# Nanobody interactions with a tail assembly chaperone from Pseudomonadota

Target, the tail assembly chaperone: MTDTQNKTAVAGADMAAFATRKTGNDGIRLSLSLPDGTPTDRYLVVRNFRSDAYRAKLAEIRERLAEGGKPTDAQREADRLSLIASLVAGWNFGTDCTQENVEAFLREAQLVAEQVDRVATDDDRFFGKGSSPSSSGSKVN

Starting nanobody, numbered sequentially along the chain: QVQLVESGGGLVQVGGSLRLSCVVSGSDFRRYDAGWYRQAPGKRREMVADIFFTGLIYYAGSVKGRFTISRDNAKKTSYLQMNNVKPEDTGVYYCRLSYYRDYWGQGTQVTVSS

The two are predicted to dock like this:
Amino acid sequence: MTDTQNKTAVAGADMAAFATRKTGNDGIRLSLSLPDGTPTDRYLVVRNFRSDAYRAKLAEIRERLAEGGKPTDAQREADRLSLIASLVAGWNFGTDCTQENVEAFLREAQLVAEQVDRVATDDDRFFGKGSSPSSSGSKVN
Amino acid sequence: QVQLVESGGGLVQVGGSLRLSCVVSGSDFRRYDAGWYRQAPGKRREMVADIFFTGLIYYAGSVKGRFTISRDNAKKTSYLQMNNVKPEDTGVYYCRLSYYRDYWGQGTQVTVSS
């Protein structure tokens, strides 16, 4: 028997069992390591990329782009950073977890930015077996 | 290894149309931003169009309204539809794939003739 044999269908599921909005918005813990791999007690709370905050930032950028302008590589990269930053719902650093502060942190912490982006798109971390926003927000890396 | 193969370049008359394709292998294409850049002789490589994995699209001012970038994640392909081409559109067109680092194709020549 292997873990891949866990895929038996569930009979009679209620509609509420399919809901994902709240869990995606609440986010999960992402423990941070130093660049050399050393674990730390620091963490981010990372939203799913379907979250209301991420979608709102995307719509904001899309509307700005529809109004025209001549985007530069710098503006394009700033938009990418802004989108990734909107996925961070919280952290345990001493500084307030605001959009501006998250952007400033991630601009310098490129490995963390990549990690946030990967985690936000990994549905198993939010909705897979063993995940639960109500029982544990410290789903590790 | 990530590989990018451009096709569709060639000779096109002023006012004509051309469609460039960039087929990507060796990556989870749908998570990358895809783009097209061009370089005329003696000039810097410049952005023509870019499409994020989220669907956000950026165009250079000189091509906005004439060129359309698109992507097909299932085929791991990005496209540049070039309409109403002008002599200044002549150059080597490179596809770009970007996320953690940039990947570039070898380029395809587009020559606009009168």

All structures and outcomes described here were computed, and none was measured.

## CDR3 and the neighbouring CDR2 loop

The first candidate carried Y100W in CDR3. The contacts of the original Tyr100 were unknown, because the starting nanobody could not be placed reliably on the target. Given Y100W, the variant was expected to surpass the starting design in binding, and it became the template for further mutation. Trp100 lay against target Ile84, Ala113, Glu114 and Asp117, suggesting that the broad indole ring helped the loop settle on this helical surface.

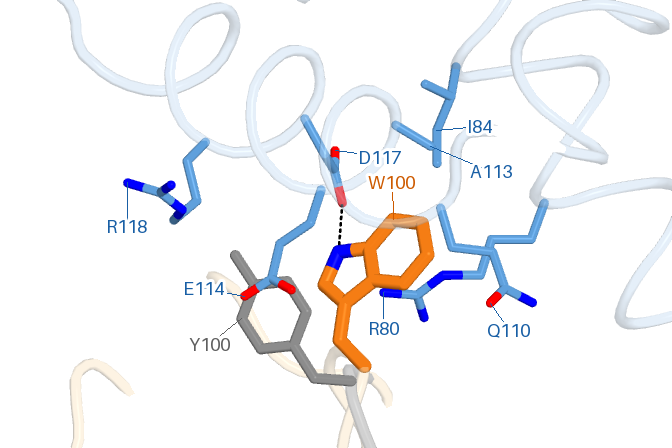
Y100W near target Ile84, Ala113, Glu114 and Asp117, with the old side chain in gray, the new one in orange and target residues in blue. Throughout, dashed lines are the polar contacts of just the one model drawn; the text counts only contacts that most of the models share.

The next candidate combined G55R and Y58H in CDR2 with Y99G in CDR3. Gly55 had only grazed target Arg62, whereas Tyr58 had rested on target Leu65, Pro71 and Arg76 and hydrogen-bonded to Asp79. Tyr99 had lain against target Asp117 and Arg118, hydrogen-bonding to the former and to the backbone of the latter. Predicted affinity came out far behind the template's, and the set was discarded. No reliable pose emerged. Altering both tyrosines may have removed important anchors, but no single mutation could be blamed.

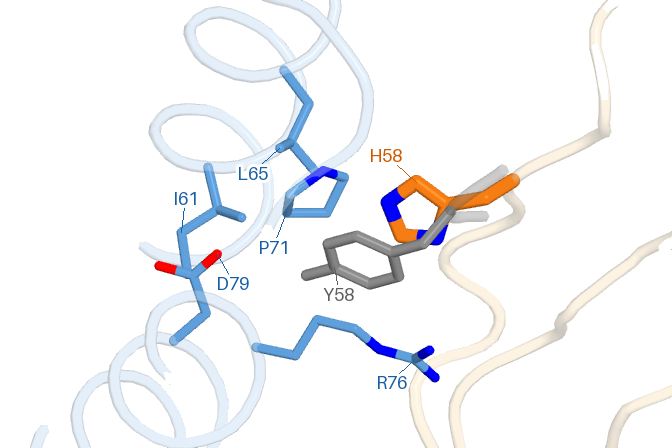
Y58H beside target Leu65, Pro71, Arg76 and Asp79.

Y99Q was then tested alone, replacing the ring that met target Asp117 and Arg118 with a neutral amide. With Y99Q in place, predicted binding was weaker, so the template stood. The model again gave no dependable pose. Glutamine can form hydrogen bonds, but that ability alone was apparently insufficient here.

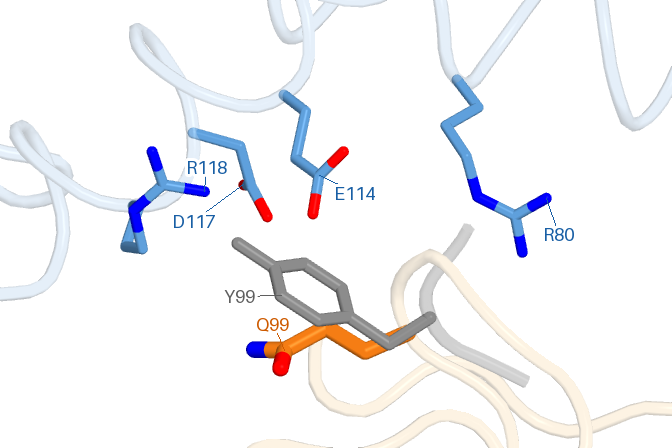
Y99Q near target Glu114, Asp117 and Arg118.

Y99R exchanged the same tyrosine, with its contacts to target Asp117 and Arg118, for a long, positively charged side chain. This variant was predicted to bind much more strongly and became the template. Arg99 formed a salt bridge with target Asp117 and a hydrogen bond to Thr121, a pairing of charge and hydrogen-bond donors that probably explained the gain. Elsewhere, binder Phe53 met target Phe49, binder Arg31 approached the similarly charged target Arg50, and Trp100 left target Ile84 and Ala113.

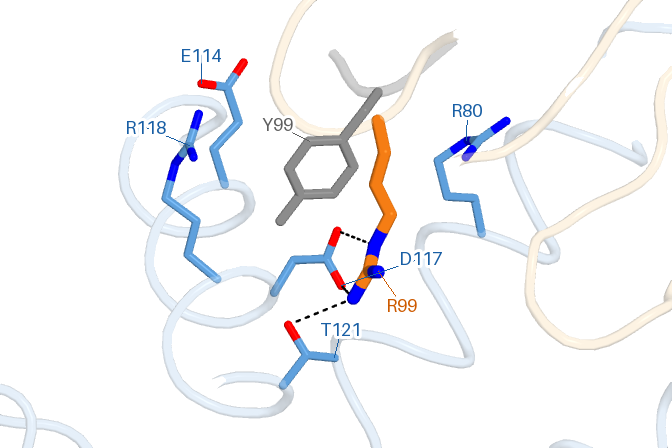
Y99R with target Asp117, Arg118 and Thr121.

R101G removed a CDR3 side chain that had no persistent contact with the target. The mutation was modelled as beneficial for binding and was carried forward. Gly101 made no lasting contact either, although binder Arg31 and Trp100 now reached target Thr121. The effect was presumably indirect, perhaps arising from the backbone freedom of glycine or the removal of a charge.

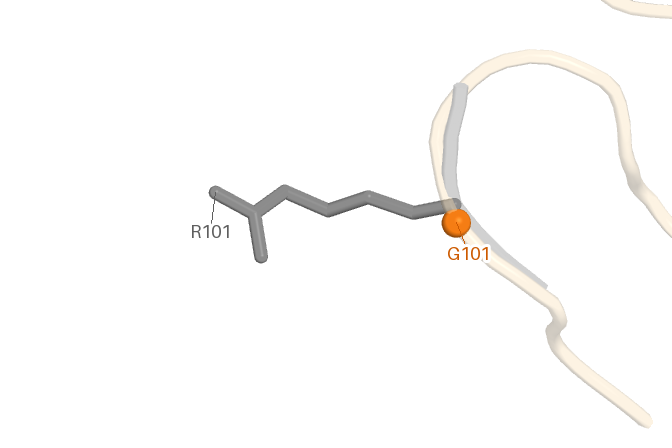
R101G, with no target residue close enough to be drawn.

## The helical surface beneath CDR2

L56W enlarged a CDR2 leucine that had nestled against target Leu58, Ile61 and Arg62. In the predictions this candidate greatly underperformed the template, and Leu56 was retained. The variant had no well-defined pose. A site that accommodated a compact, branched side chain may have lacked room for a rigid indole.

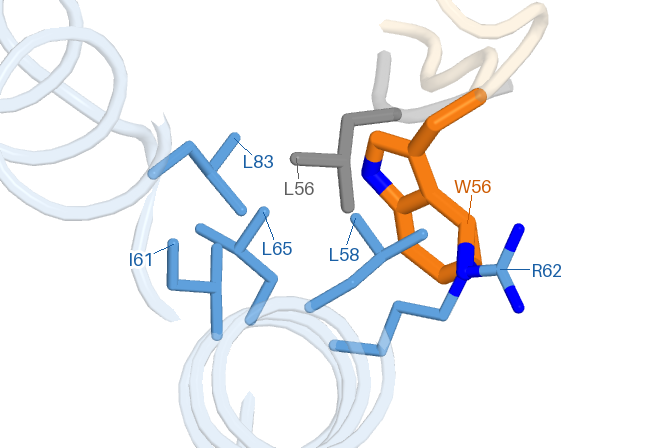
L56W among target Leu58, Ile61, Arg62 and Leu65.

Y58S shortened the tyrosine that covered target Leu65, Pro71, Arg76 and Asp79 and hydrogen-bonded to the last of these. Given this mutation, the variant was expected to fall far short of the template in binding, and it was dropped. It could not be positioned with confidence. Serine preserved a hydroxyl group but was probably too short to cover the nonpolar surface of target Leu65 and Pro71.

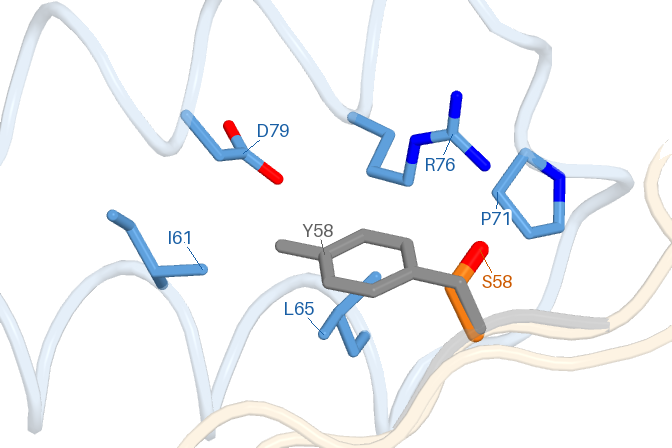
Y58S laid onto the template's pose, near target Leu65, Pro71, Arg76 and Asp79.

In CDR3, R99P replaced the arginine that formed the salt bridge to target Asp117 and the hydrogen bond to Thr121. Computed affinity came out far behind, so Arg99 stayed. Pro99 touched only target Arg80, and new contacts elsewhere, including binder Phe52 with target Leu83 and Trp100 with target Glu114, did not compensate. Proline has neither a charge nor a hydrogen-bond donor, and it may also have distorted the loop.

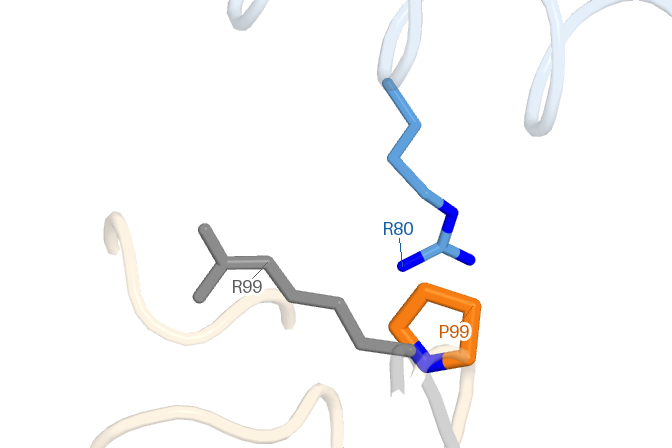
R99P beside target Arg80, with the template laid onto the variant's pose.

F52W enlarged a CDR2 ring that had rested on target Arg76 and Arg80. With F52W in place, predicted binding was stronger, and the candidate became the template. Trp52 kept those contacts and extended to target Asp79 and Leu83, probably because an indole covers more of the helix and lies well against arginine side chains. Binder Phe53 also reached target Thr121, and Arg99 added a hydrogen bond to the backbone of target Asp117. Binder Arg31 lost its packing against target Thr121, as did binder Asp50 against target Arg76.

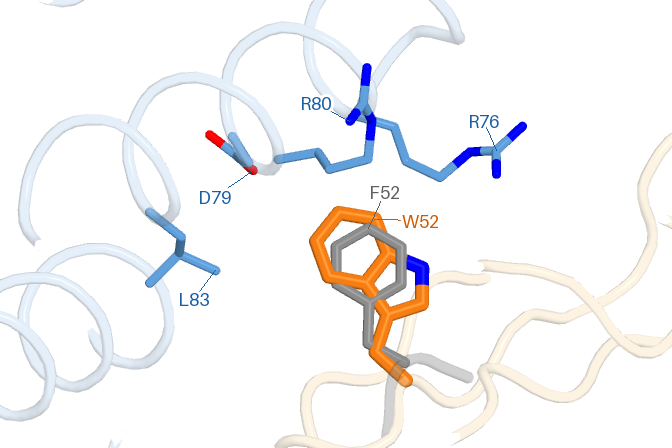
F52W with target Arg76, Asp79, Arg80 and Leu83.

## CDR1 and CDR3 around target Thr121

R31K altered the CDR1 arginine that lay close to the positive charge of target Arg50. The variant was predicted to bind about as strongly as the template and was not adopted. Lys31 merely brushed target Thr121, and Arg99 lost its hydrogen bond to the backbone of target Asp117. Neither the nearby like charge nor that bond appeared decisive.

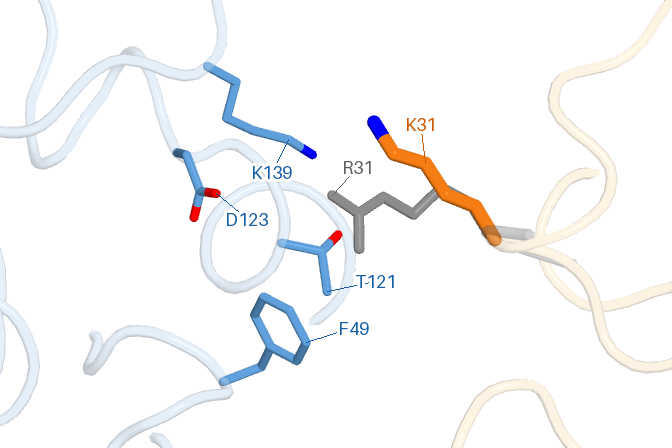
R31K near target Phe49, Thr121 and Asp123.

W100Y restored the original CDR3 tyrosine at a position where tryptophan now touched only target Arg118. For predicted binding the mutation was essentially inconsequential, and Trp100 remained. Tyr100 kept that contact and hydrogen-bonded to target Thr121, while Arg99 gained contacts with target Arg118 and Thr121, and Arg31 with target Phe49. The earlier advantage of tryptophan thus seemed to depend on context, having faded once the surrounding residues changed and the ring moved away from target Ile84 and Ala113.

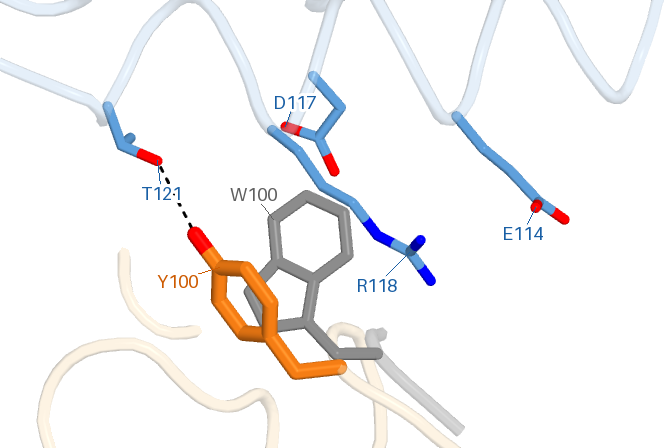
W100Y near target Asp117, Arg118 and Thr121.

## The patch around target Leu65 and Pro71

Y58W put a larger ring in place of the tyrosine that lay on target Leu65, Pro71, Arg76 and Asp79 and hydrogen-bonded to the aspartate. The candidate was computed to bind far less well than the template and was set aside. Trp58 touched the same residues without the hydrogen bond, and Arg99 gained packing against target Thr121. These contacts did not explain so large a decline, although the indole may have fitted the site awkwardly.

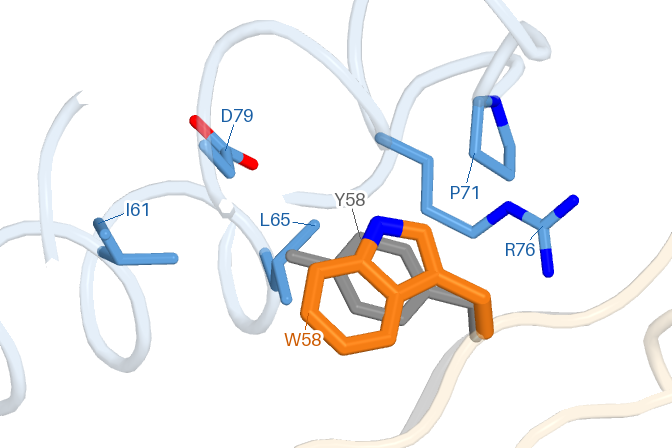
Y58W with target Leu65, Pro71, Arg76 and Asp79.

F53A, G55A and Y58H were then introduced together in CDR2. Phe53 had contacted target Phe49 and Thr121, Gly55 had skimmed target Arg62, and Tyr58 had occupied its site between target Leu65 and Asp79. Given these mutations, binding was expected to fall well below that of the template, and none was kept. Ala53 had no stable contact, Ala55 still only skimmed target Arg62, and His58 retained just target Pro71 and Arg76. Arg99 also lost hydrogen bonds to target Thr121 and the Asp117 backbone. Reduced nonpolar coverage was a plausible cause, but the individual contributions could not be separated.

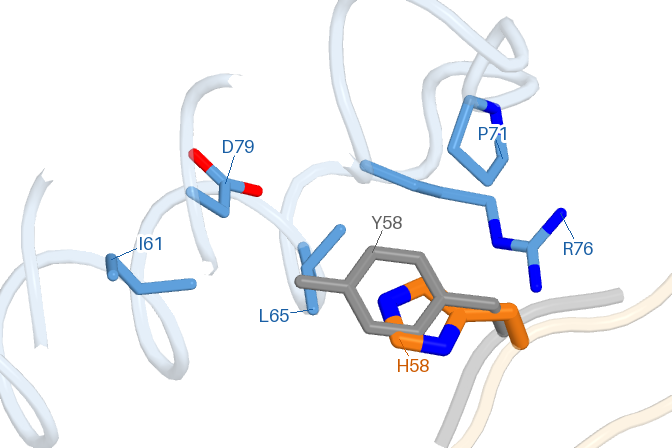
Y58H near target Leu65, Pro71, Arg76 and Asp79.

Y58I substituted a branched aliphatic side chain for the same tyrosine, which offered both nonpolar packing and the hydrogen bond to target Asp79. Predicted affinity came out about even, and the template kept Tyr58. Ile58 covered target Leu65, Pro71 and Arg76 but did not reach Asp79. Among other adjustments, binder Leu56 shifted from target Ile61 to Leu65, Trp100 hydrogen-bonded to target Asp117, and binder Thr54 lost a backbone hydrogen bond to target Arg62. Taken with the serine and tryptophan results, this suggested that a nonpolar surface of suitable size mattered more than the bond to target Asp79.

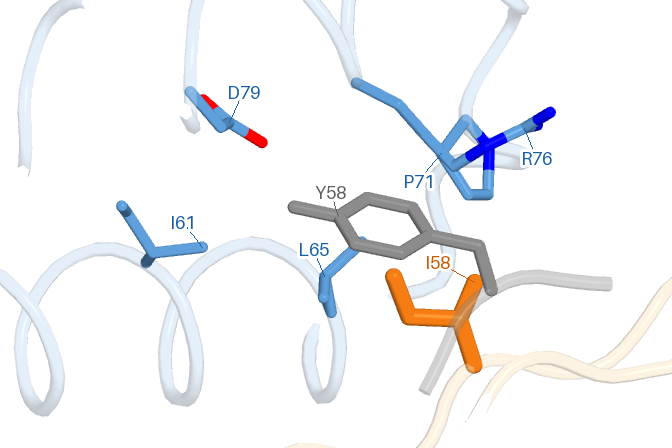
Y58I with target Leu65, Pro71, Arg76 and Asp79.

## CDR1 and the region near target Phe49

R31L removed the positive charge that Arg31 held near target Arg50. With R31L in place, modelled binding was about the same, and the template was unchanged. Leu31 made only glancing contact with target Thr121. Any repulsion between the arginines therefore seemed to cost little.

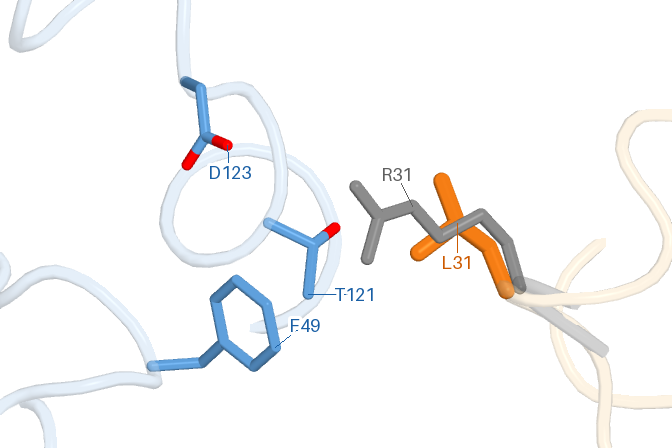
R31L near target Phe49, Thr121 and Asp123.

Another candidate combined Y32L and D33N in CDR1 with W100F in CDR3. Neither Tyr32 nor Asp33 had consistently touched the target, while Trp100 had rested on target Arg118. The variant was predicted to bind more strongly, and all three mutations entered the template. Phe100 lay against both target Asp117 and Arg118, and Arg31 gained contact with target Phe49, whereas Leu32 and Asn33 still had no steady partner. A better-seated ring or an indirect change in CDR1 could have been responsible, since none of these mutations was tested alone.

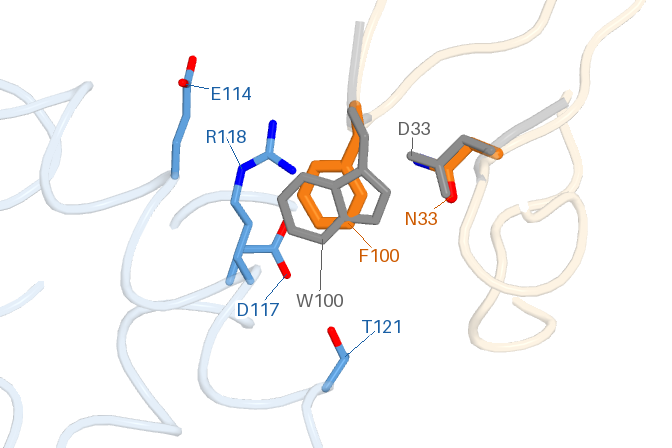
W100F and D33N, shown with target Glu114, Asp117, Arg118 and Thr121.

R31F placed an aromatic ring where arginine now leaned on target Phe49 and remained close to target Arg50. For predicted binding the mutation made little difference, and Arg31 was retained. Phe31 contacted target Phe49 and Thr121, while Phe100 lost target Asp117. As with lysine and leucine, the result pointed to a tolerant position at the edge of the interface.

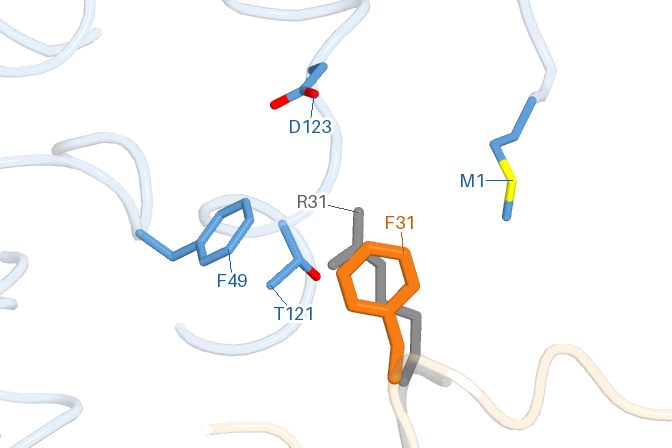
R31F near target Phe49, Thr121 and Asp123.

## What the target favored in a binder

The best design carried Y32L, D33N, F52W, Y99R, Y100F and R101G. It was predicted to bind far better than the starting nanobody, with a confidently modelled interface.

Its sequence was: QVQLVESGGGLVQVGGSLRLSCVVSGSDFRRLNAGWYRQAPGKRREMVADIWFTGLIYYAGSVKGRFTISRDNAKKTSYLQMNNVKPEDTGVYYCRLSRFGDYWGQGTQVTVSS

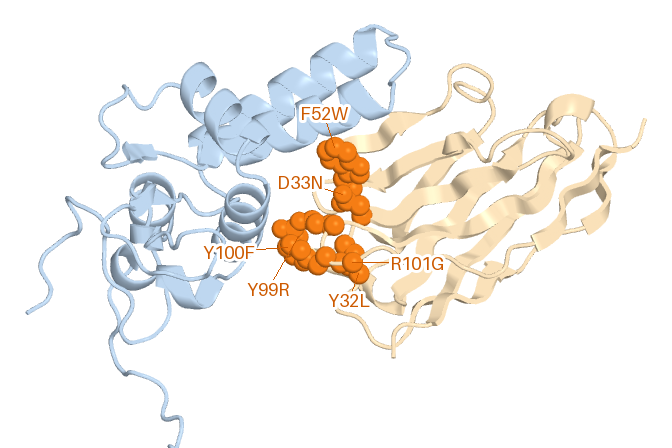
The final complex, with the target in pale blue, the nanobody in pale orange and side chains that differ from the start as orange spheres.

The predictions favored an interface carried by CDR2 packing and a charged anchor in CDR3. Arginine was the best residue tested at binder position 99, pairing with target Asp117 and hydrogen-bonding to Thr121. In CDR2, they favored tryptophan at position 52 across target Arg76, Asp79, Arg80 and Leu83, leucine at 56 against target Leu58, Ile61 and Arg62, and tyrosine or isoleucine at 58 over target Leu65 and Pro71.

Supporting contacts, whose individual value was not established, came from binder Phe53 on target Phe49 and Thr121, binder Thr54 on target Tyr54 and Leu58, and binder Met47 and Asp50 on target Arg76, with Asp50 forming a salt bridge. Binder position 100 accommodated different aromatic rings beside target Arg118, glycine was preferred to arginine at 101, and position 31 accepted basic, aliphatic and aromatic side chains alike.

The predictions argued against glutamine or proline at binder position 99, tryptophan at 56, and either serine or tryptophan at 58. Both combinations containing His58 also fared poorly. Added bulk was favored at position 52, where it reached new target surface, whereas positions 56 and 58 appeared to need a closer match in size.